A binder for this site on the halobacterial output domain-containing protein has to reconcile three kinds of chemistry: a strand edge offering backbone hydrogen bonds, hydrophobic side chains beside a partly charged helix, and a loop rich in acids. All structures and effects described here were computed, and none was measured by experiment.

Target sequence: MAKANTSYDGGGPDDTFRRATEAVKRRGGDALRVVFRYDPNGVDVRYVDERRLEEDLLPRIHQLRERALELGDATEDTEVDAHGDVETLLAVHEDAAVLFLLVTPDEGLVAVHDRTDEPFDGDLL

Starting binder, 64 residues: MRIIISFNGGEEIVFDLDDEEAFKSMSPEELAEILVDFLKKLKGEKDFSKVKKALEVILKEFKP

Backbone model:
Amino acid sequence: MAKANTSYDGGGPDDTFRRATEAVKRRGGDALRVVFRYDPNGVDVRYVDERRLEEDLLPRIHQLRERALELGDATEDTEVDAHGDVETLLAVHEDAAVLFLLVTPDEGLVAVHDRTDEPFDGDLL
Amino acid sequence: MRIIISFNGGEEIVFDLDDEEAFKSMSPEELAEILVDFLKKLKGEKDFSKVKKALEVILKEFKP
């Protein structure tokens, strides 16, 4: 019986999220704080650095999910386009970098990284 | 602050917002409009409404 986990069965959406999560974890290393998958129904936390567990983590995750859903909606309807669809958005600010990976208009991945070694964003591209 | 928007065709648009004091008095919508107006001067009068909306969302969350 093929007990190869579902990650080997094809290029379905779950395999896309698994590979994206692994890539983000590899590139972020010790700077990675949290990675979560989101959709209209909620969040699926895929990684948390336990050294940075804080009581406001879950509220922050939900806030970022709301922004990610707004980004998907804001960029969904585009007949216009030399540019194509927005695939990622990276916001680098004072003490963190936040990556939004827009997989579909209402599903994606969000990663939060420390900004302790500039330029951190270059390592993700 | 830096915002990088990447498209599935490979294009990237980068906004560097290093002067936080100049931007503190602006709403996210005002700042997004200014950034898109500047982008139009560089790349032509194209439809950047998707970029503007994305900027508004990000600035609502992260603008100082």
């Amino acid at each position: 019986m093929a007990k190869a986990n579902t990650s080997y069965d094809g290029g379905g959406p779950d395999d896309t999220f698994r590979r994206a999560t692994e890539a983000v974890k590899r590139r972020g290393g010790d700077a990675l704080r949290v990675v979560f998958r989101y959709d209209p129904n909620g969040v699926d936390v895929r990684y948390v650095d336990e050294r940075r567990l804080e009581e406001d983590l879950l509220p922050r995750i939900h806030q970022l999910r709301e922004r990610a859903l707004e980004l998907g909606d804001a960029t969904e309807d585009t007949e216009v386009d030399a540019h194509g669809d927005v695939e990622t958005l990276l916001a680098v600010h004072e003490d963190a970098a936040v990556l939004f990976l827009l997989v579909t208009p209402d599903e994606g991945l969000v990663a939060v990284h420390d900004r302790t070694d500039e330029p951190f964003d270059g390592d993700l591209l | 602050m830096r915002i990088i928007i990447s498209f599935n065709g490979g294009e990237e648009i980068v906004f560097d917002l290093d002067d936080e004091e100049a931007f503190k008095s602006m709403s996210p919508e005002e700042l997004a409009e200014i950034l898109v107006d500047f982008l139009k001067k560089l790349k032509g009068e194209k439809d950047f409404s998707k970029v503007k909306k994305a900027l508004e969302v990000i600035l609502k969350e992260f603008k100082p």

The binder's first strand paired with target residues Asp85 to Val92, and its third helix lay against the target's helix and sheet. Each trial altered the template, meaning the best design so far. Substituted residues always belong to the binder, and the residues they touch to the target.

Trial 1 combined p.Arg2Leu, p.Asn8His, p.Ala54Asp and p.Lys60Ala. Arg2 and Asn8 had paired with target Val92 and Asp85, Ala54 grazed Leu71 and Leu89, and Lys60 formed a salt bridge with Glu70. Carrying these, the binder was probably far weaker than the template. No reliable pose emerged; a carboxylate facing leucines was one plausible cause.

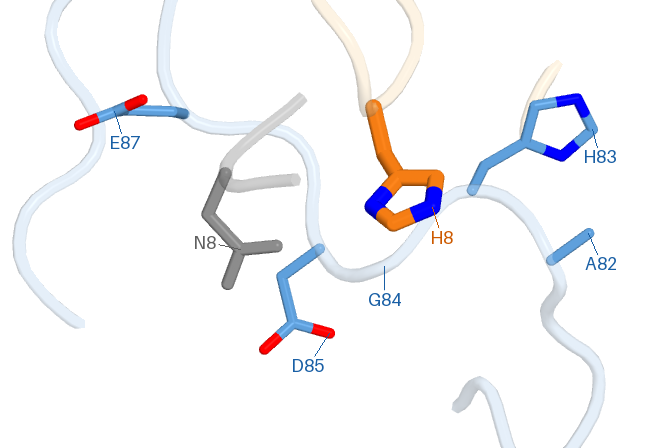
Binder p.Asn8His, overlaid on the earlier pose near target Asp85 and Glu87, with the old side chain gray, the new one orange and target residues blue. Each close-up shows one of several predicted models, with close polar atoms joined by dashes; the discussion ignores those that don't recur across predictions.

Trial 2 made p.Glu45Gly, p.Lys46Tyr, p.Asp47Asn and p.Ala54Leu. Glu45 and Lys46 had no steady partner, Asp47 touched target Val80, and Ala54 hardly reached the target. On this prediction, the set would make binding stronger, and it became the template. Gly45 formed a backbone hydrogen bond with target Ala82, Tyr46 rested on His83, Asn47 bonded to Asp77, Glu79 and Asp81, and Leu54 met Leu71, Ala74, Val86 and Leu89. Filling a hydrophobic gap and removing acids near an acidic loop may both have helped.

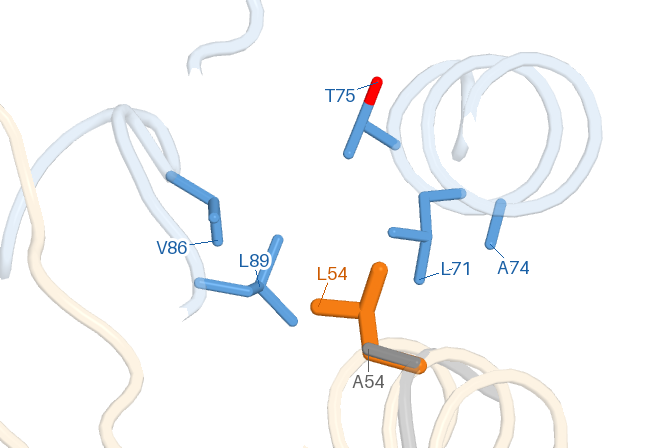
Binder p.Ala54Leu among target Leu71, Ala74, Val86 and Leu89.

Trial 3 introduced p.Met1Phe, p.Arg2Asp, p.Leu54Tyr and p.Phe62Ala. Met1 had brushed target His93, Arg2 paired with Val92, Leu54 filled the gap by Leu71, and Phe62 lay against Ala91, His93, Val98 and Phe100. Due to these, the predicted interaction was severely undermined. Phe1 added packing and Tyr54 kept the leucine's partners, but Ala62 only grazed His93, suggesting a costly vacancy.

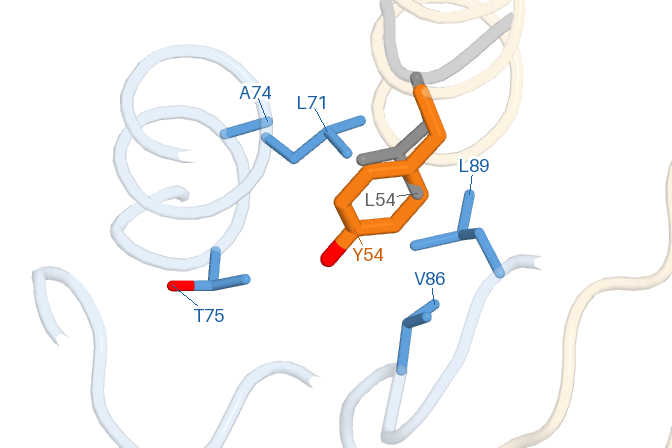
Binder p.Leu54Tyr beside target Leu71, Thr75 and Leu89.

Trial 4 brought p.Ile5Leu, p.Phe7Met, p.Gly9Ala and p.Phe62Tyr. Ile5 had touched target Val86 and Leu89, Phe7 and more faintly Gly9 met His83, and Phe62 occupied the Phe100 patch. With these, the binder was probably much weaker. No dependable pose remained to explain why such conservative changes cost so much.

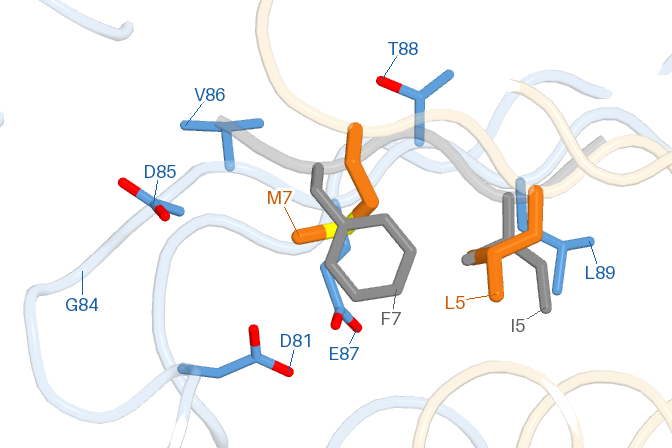
Binder p.Phe7Met and p.Ile5Leu near target Asp85, Val86 and Leu89.

Trial 5 comprised p.Ser6Lys, p.Tyr46Lys, p.Ser49Pro and p.Leu54Ala. Ser6 had hydrogen-bonded to target Thr88, Tyr46 leaned on His83, Ser49 skimmed Asp77, and Leu54 reached Leu71 and Val86. As modelled, these would make binding far weaker. Lys6 gained a salt bridge to target Asp123 and Pro49 touched Glu79 and Asp81, but the backbone bonds from binder Gly44 and Gly45 vanished and Ala54 scarcely made contact. Those losses apparently outweighed the gains.

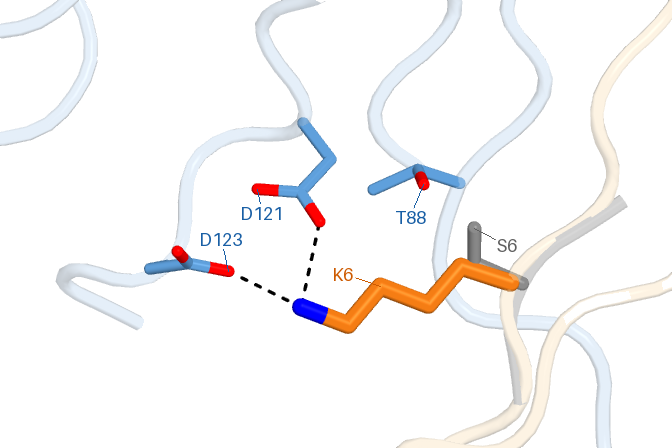
Binder p.Ser6Lys with target Thr88, Asp121 and Asp123.

Trial 6 joined p.Ser6Thr, p.Phe7Lys, p.Asn8Tyr and p.Lys60Trp. The first three positions had run along target His83 to Thr88, while Lys60 paired with Glu70. The computed interaction was badly undermined. No credible pose was found, though placing a charge where a ring had covered target Val86 may have contributed.

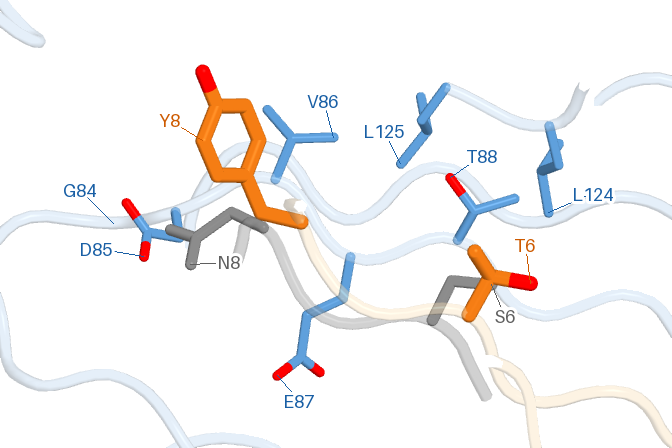
Binder p.Ser6Thr and p.Asn8Tyr near target Asp85, Glu87 and Thr88.

Trial 7 made p.Phe7Tyr, p.Gly9Ser, p.Lys50Gln and p.Val57Ile. Phe7 had covered target His83, Asp85 and Val86, Gly9 grazed His83, Lys50 touched Thr75, and Val57 met Arg67, Glu70 and Leu71. Carrying these, the binder was probably stronger, and all were carried forward in the new template. Tyr7 and Ile57 kept the same partners, while Ser9 and Gln50 hydrogen-bonded to the backbones of target His83 and Ala74. Adding these bonds without giving up the packing at 7 and 57 plausibly explained the gain.

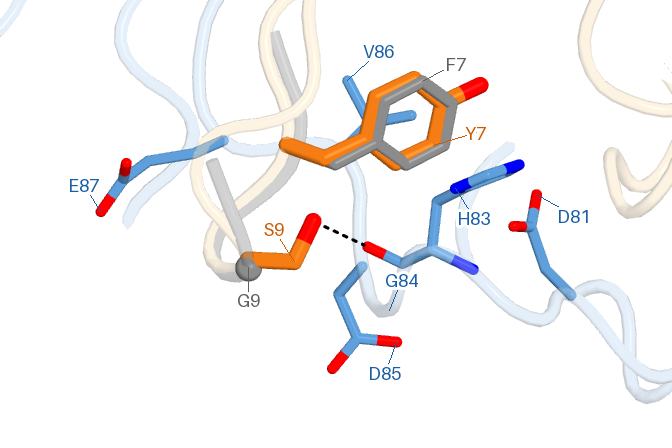
Binder p.Phe7Tyr and p.Gly9Ser beside target His83, Asp85 and Val86.

Trial 8 combined p.Gly45Ser, p.Tyr46Phe, p.Asn47Phe and p.Phe62Ile. The three loop residues had held target Asp77 and Asp81 to His83, and Phe62 spanned Leu64 to Phe100. On this prediction, binding would be much weaker. The binder shifted and none of the new residues made steady contact, perhaps because anchors at both ends of its helix were disturbed together.

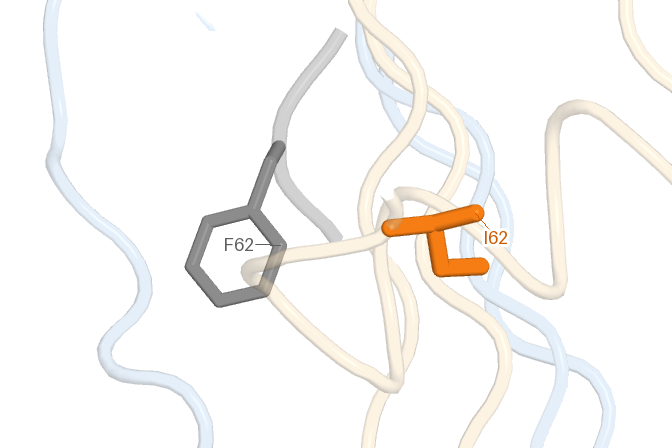
Binder p.Phe62Ile, with the earlier binder overlaid on the new pose and no target residue near enough to draw.

Trial 9 introduced p.Met1Leu, p.Ile4Leu, p.Tyr7Thr and p.Lys60Tyr. Met1 had brushed target Val92, Ile4 paired with Leu90, Tyr7 covered His83 and Val86, and Lys60 bridged to Glu70. Due to these, the modelled interaction was greatly undermined. Leu4 preserved the pairing, but Thr7, though bonded to the His83 backbone, no longer reached Val86, and Tyr60 found no partner. Either loss could have mattered.

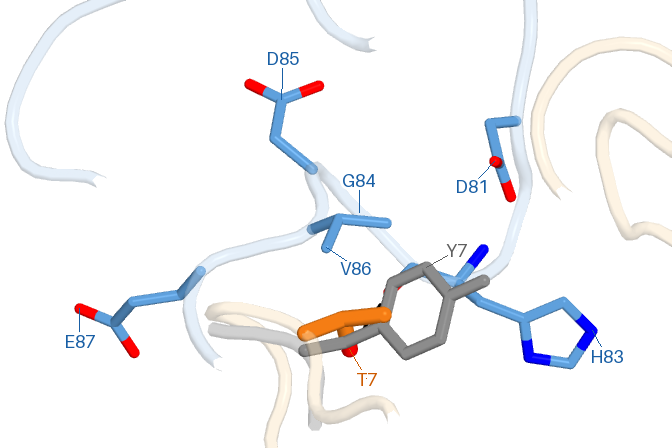
Binder p.Tyr7Thr near target His83, Gly84 and Asp85.

Trial 10 brought p.Ile4Gln, p.Tyr7Ile, p.Glu11Asp and p.Phe62Leu. Ile4 had rested on target Leu90, Tyr7 and Glu11 on His83, and Phe62 on the Phe100 patch. This binder was probably far weaker than the template. Gln4 traded Leu90 packing for a bond to the Phe120 backbone, Asp11 bonded to His83, and Leu62 retained only Ala91 and His93. The polar gains seemingly could not replace hydrophobic burial.

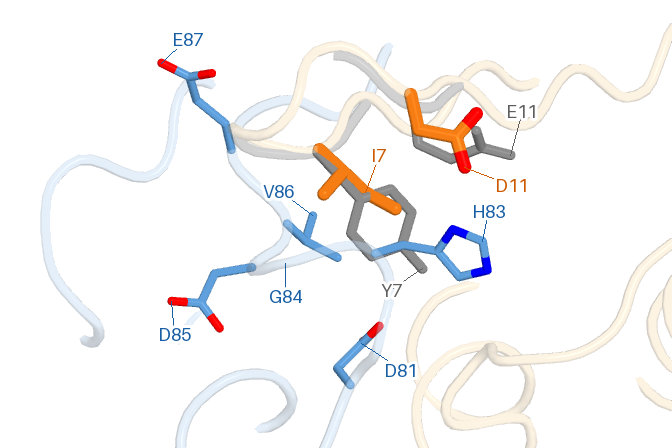
Binder p.Tyr7Ile and p.Glu11Asp around target His83, Asp85 and Val86.

Trial 11 comprised p.Asn8Tyr, p.Asn47Thr, p.Lys53Glu and p.Phe62Leu. Asn8 had bonded to target Asp85, Asn47 to Asp77 and Asp81, Lys53 touched Ala74, and Phe62 reached Phe100. These would make predicted binding much weaker. In a different pose, Tyr8 bonded to the target Leu102 backbone while the other three lost contact, suggesting that the helix had come unseated.

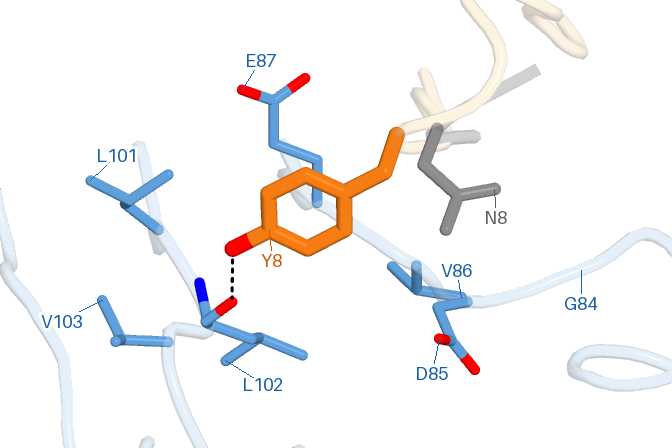
Binder p.Asn8Tyr with target Asp85, Glu87 and Leu102.

Trial 12 joined p.Arg2Leu, p.Ile57Phe, p.Ile58Val and p.Glu61Gln. Arg2 had paired with target Val92, Ile57 lay on the helix, Ile58 touched Leu71, Leu89 and Phe100, and Glu61 formed salt bridges with Arg60 and Arg67. The predicted interaction was sharply undermined. Leu2 and Phe57 kept their partners, but Val58 reached only Leu89 and Gln61 held only Arg67. Reduced packing and lost charge pairing were likely causes.

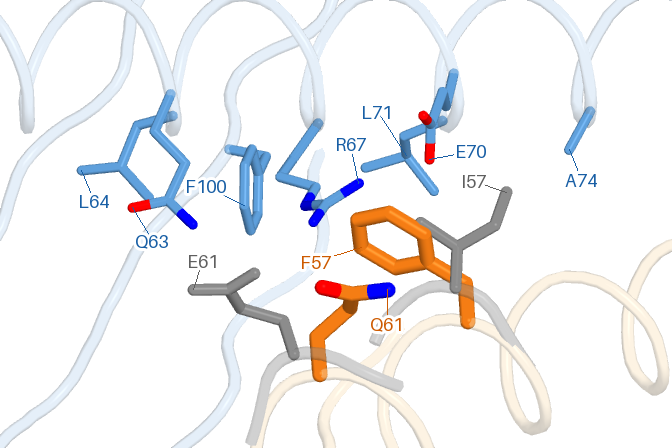
Binder p.Glu61Gln and p.Ile57Phe along target Arg67, Glu70 and Leu71.

Trial 13 made p.Met1Gln, p.Ser9His, p.Asn47Asp and p.Glu61Lys. Met1 had skimmed target Val92, Ser9 bonded to His83, Asn47 to Asp77, and Glu61 to the two arginines. Carrying these, the binder was probably far weaker. It had no trustworthy pose, consistent with repulsion from an acid among acids and a lysine among arginines.

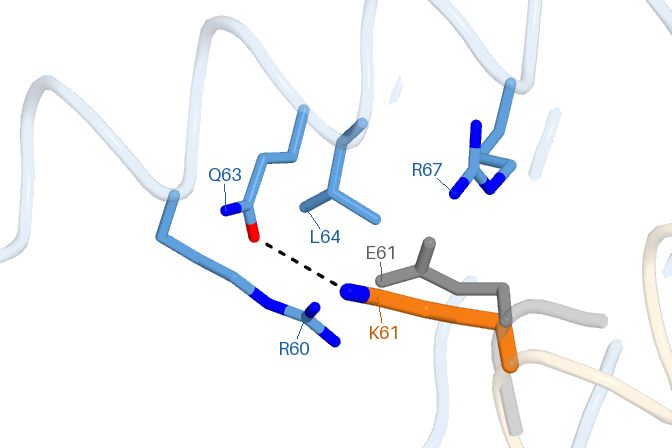
Binder p.Glu61Lys near target Arg60, Gln63 and Arg67.

Trial 14 combined p.Met1Glu, p.Tyr7Trp, p.Ser49Pro and p.Phe62Leu. Met1 and Ser49 had been marginal contacts, Tyr7 covered target His83, and Phe62 filled its hydrophobic patch. On this prediction, binding would be far weaker. Trp7 added a bond to target Asp81, but Glu1 approached the like-charged Glu94, and Leu62 again missed Leu64, Val98 and Phe100, a recurring and probably important loss.

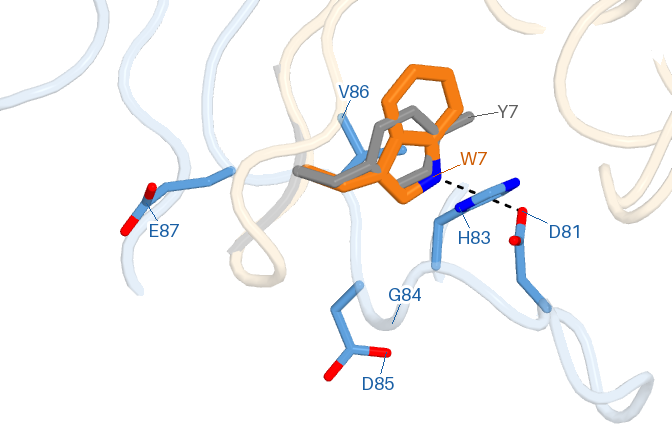
Binder p.Tyr7Trp beside target Asp81, His83 and Val86.

Trial 15 introduced p.Lys43Arg, p.Ser49Ala, p.Ile57Glu and p.Ile58Val. Lys43 had grazed target His83 and Ser49 Asp77, while both isoleucines pressed on Leu71. Due to these, the computed interaction was heavily undermined. The pose moved, with Arg43 bridging to target Asp73 and positions 57 and 58 disengaged. Thinning the helix's hydrophobic face may have let it slip.

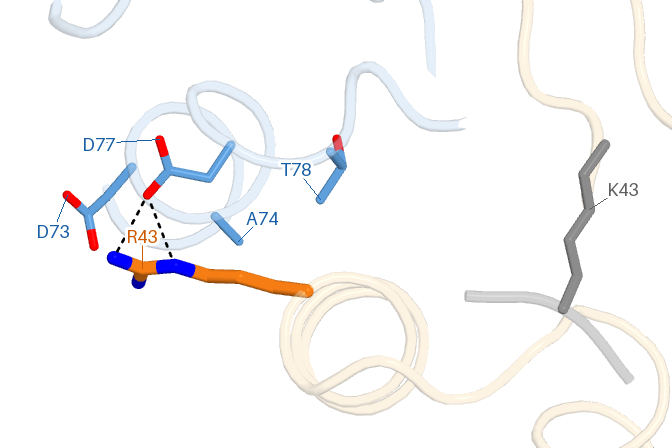
Binder p.Lys43Arg near target Asp73, Ala74 and Thr78, with the earlier binder overlaid on the new pose.

Trial 16 brought p.Arg2His, p.Ser6Thr, p.Ser49Ala and p.Glu61Phe. Arg2 and Ser6 had paired with the target strand, Ser49 skimmed the acidic loop, and Glu61 bridged to Arg60 and Arg67. With these, the binder was probably weaker, though by less than in the other setbacks. His2 and Thr6 preserved the pairing. Phe61 still lay against target Gln63, Leu64 and Arg67, which may have cushioned the loss of the salt bridges at binder positions 60 and 61.

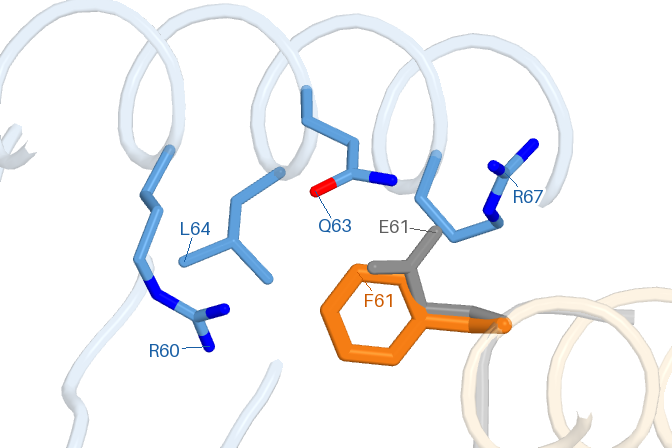
Binder p.Glu61Phe against target Gln63, Leu64 and Arg67.

Trial 17 comprised p.Ile3Trp, p.Gly44Leu, p.Tyr46Thr and p.Leu54Ser. Ile3 had brushed target Leu90, Gly44 and Tyr46 held His83, and Leu54 met Leu71, Val86 and Leu89. As modelled, these would make binding much weaker. No convincing pose formed; a small polar residue at 54 and a remodelled loop were both suspects.

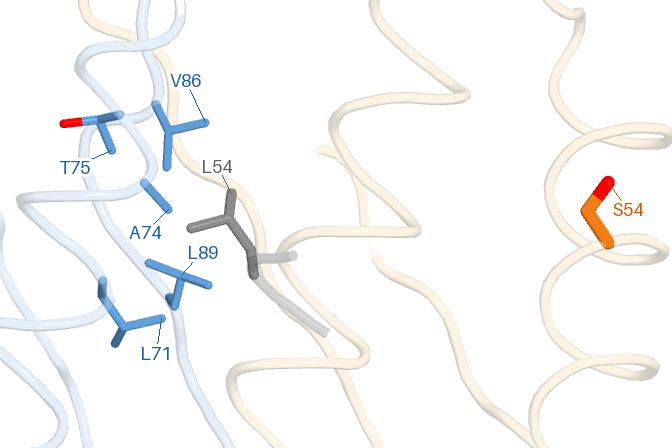
Binder p.Leu54Ser, overlaid on the earlier pose near target Leu71, Val86 and Leu89.

Trial 18 joined p.Ser9Thr, p.Glu11Gly, p.Leu54Trp and p.Phe62Tyr. Ser9 and Glu11 had touched target His83, Leu54 sat by Leu71, and Phe62 by Phe100. The predicted interaction was strongly undermined. Thr9 and Trp54 stayed engaged, but Gly11 lost contact, Tyr62 only grazed His93, and binder Ile58 left target Phe100. The bulkier indole or the added hydroxyl may have displaced the helix end.

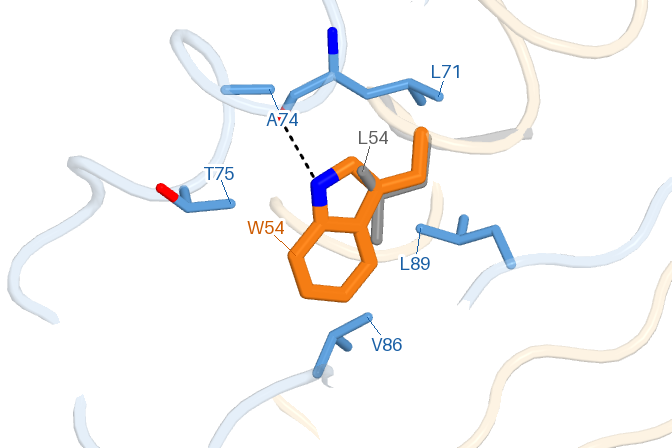
Binder p.Leu54Trp among target Leu71, Thr75, Val86 and Leu89.

The best design overall came from trial 7 and included the substitutions of trial 2. It had a confidently modelled interface and was predicted to bind far better than the start.

Final binder: MRIIISYNSGEEIVFDLDDEEAFKSMSPEELAEILVDFLKKLKGGYNFSQVKKLLEIILKEFKP

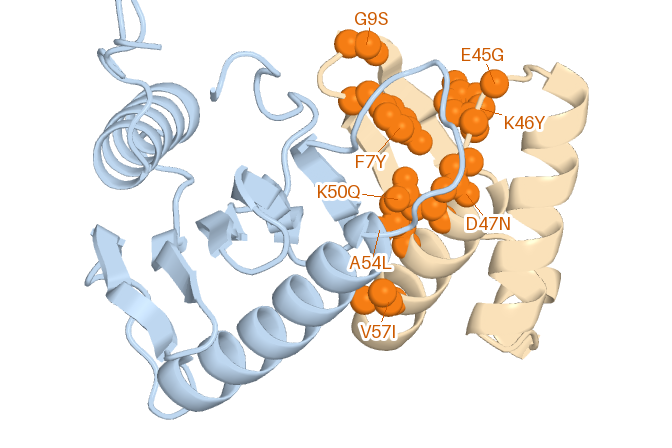
The final complex, with the target pale blue, the binder pale orange and side chains differing from the start as orange spheres.

Because substitutions always came in groups, the preferences at single positions remain inferences. The predictions favor a binder strand whose residues 2, 4, 6 and 8 pair with the target's strand edge, with Ile4 and Ile5 covering Leu90, Val86 and Leu89. They favor a hydrophobic helix face of Leu54, Ile57, Ile58 and especially Phe62, every replacement of which accompanied a large predicted loss. Around target His83 and its acidic loop, they favor Tyr or Phe at binder position 7, Ser9, Gly44, Gly45, Tyr46 and a neutral Asn47. Along the target helix, they favor Gln50 bonding to the Ala74 backbone, Lys60 facing Glu70, and Glu61 facing Arg60 and Arg67. They disfavor shrinking or charging the hydrophobic face, placing like charges together, and giving up buried packing for a new peripheral bond.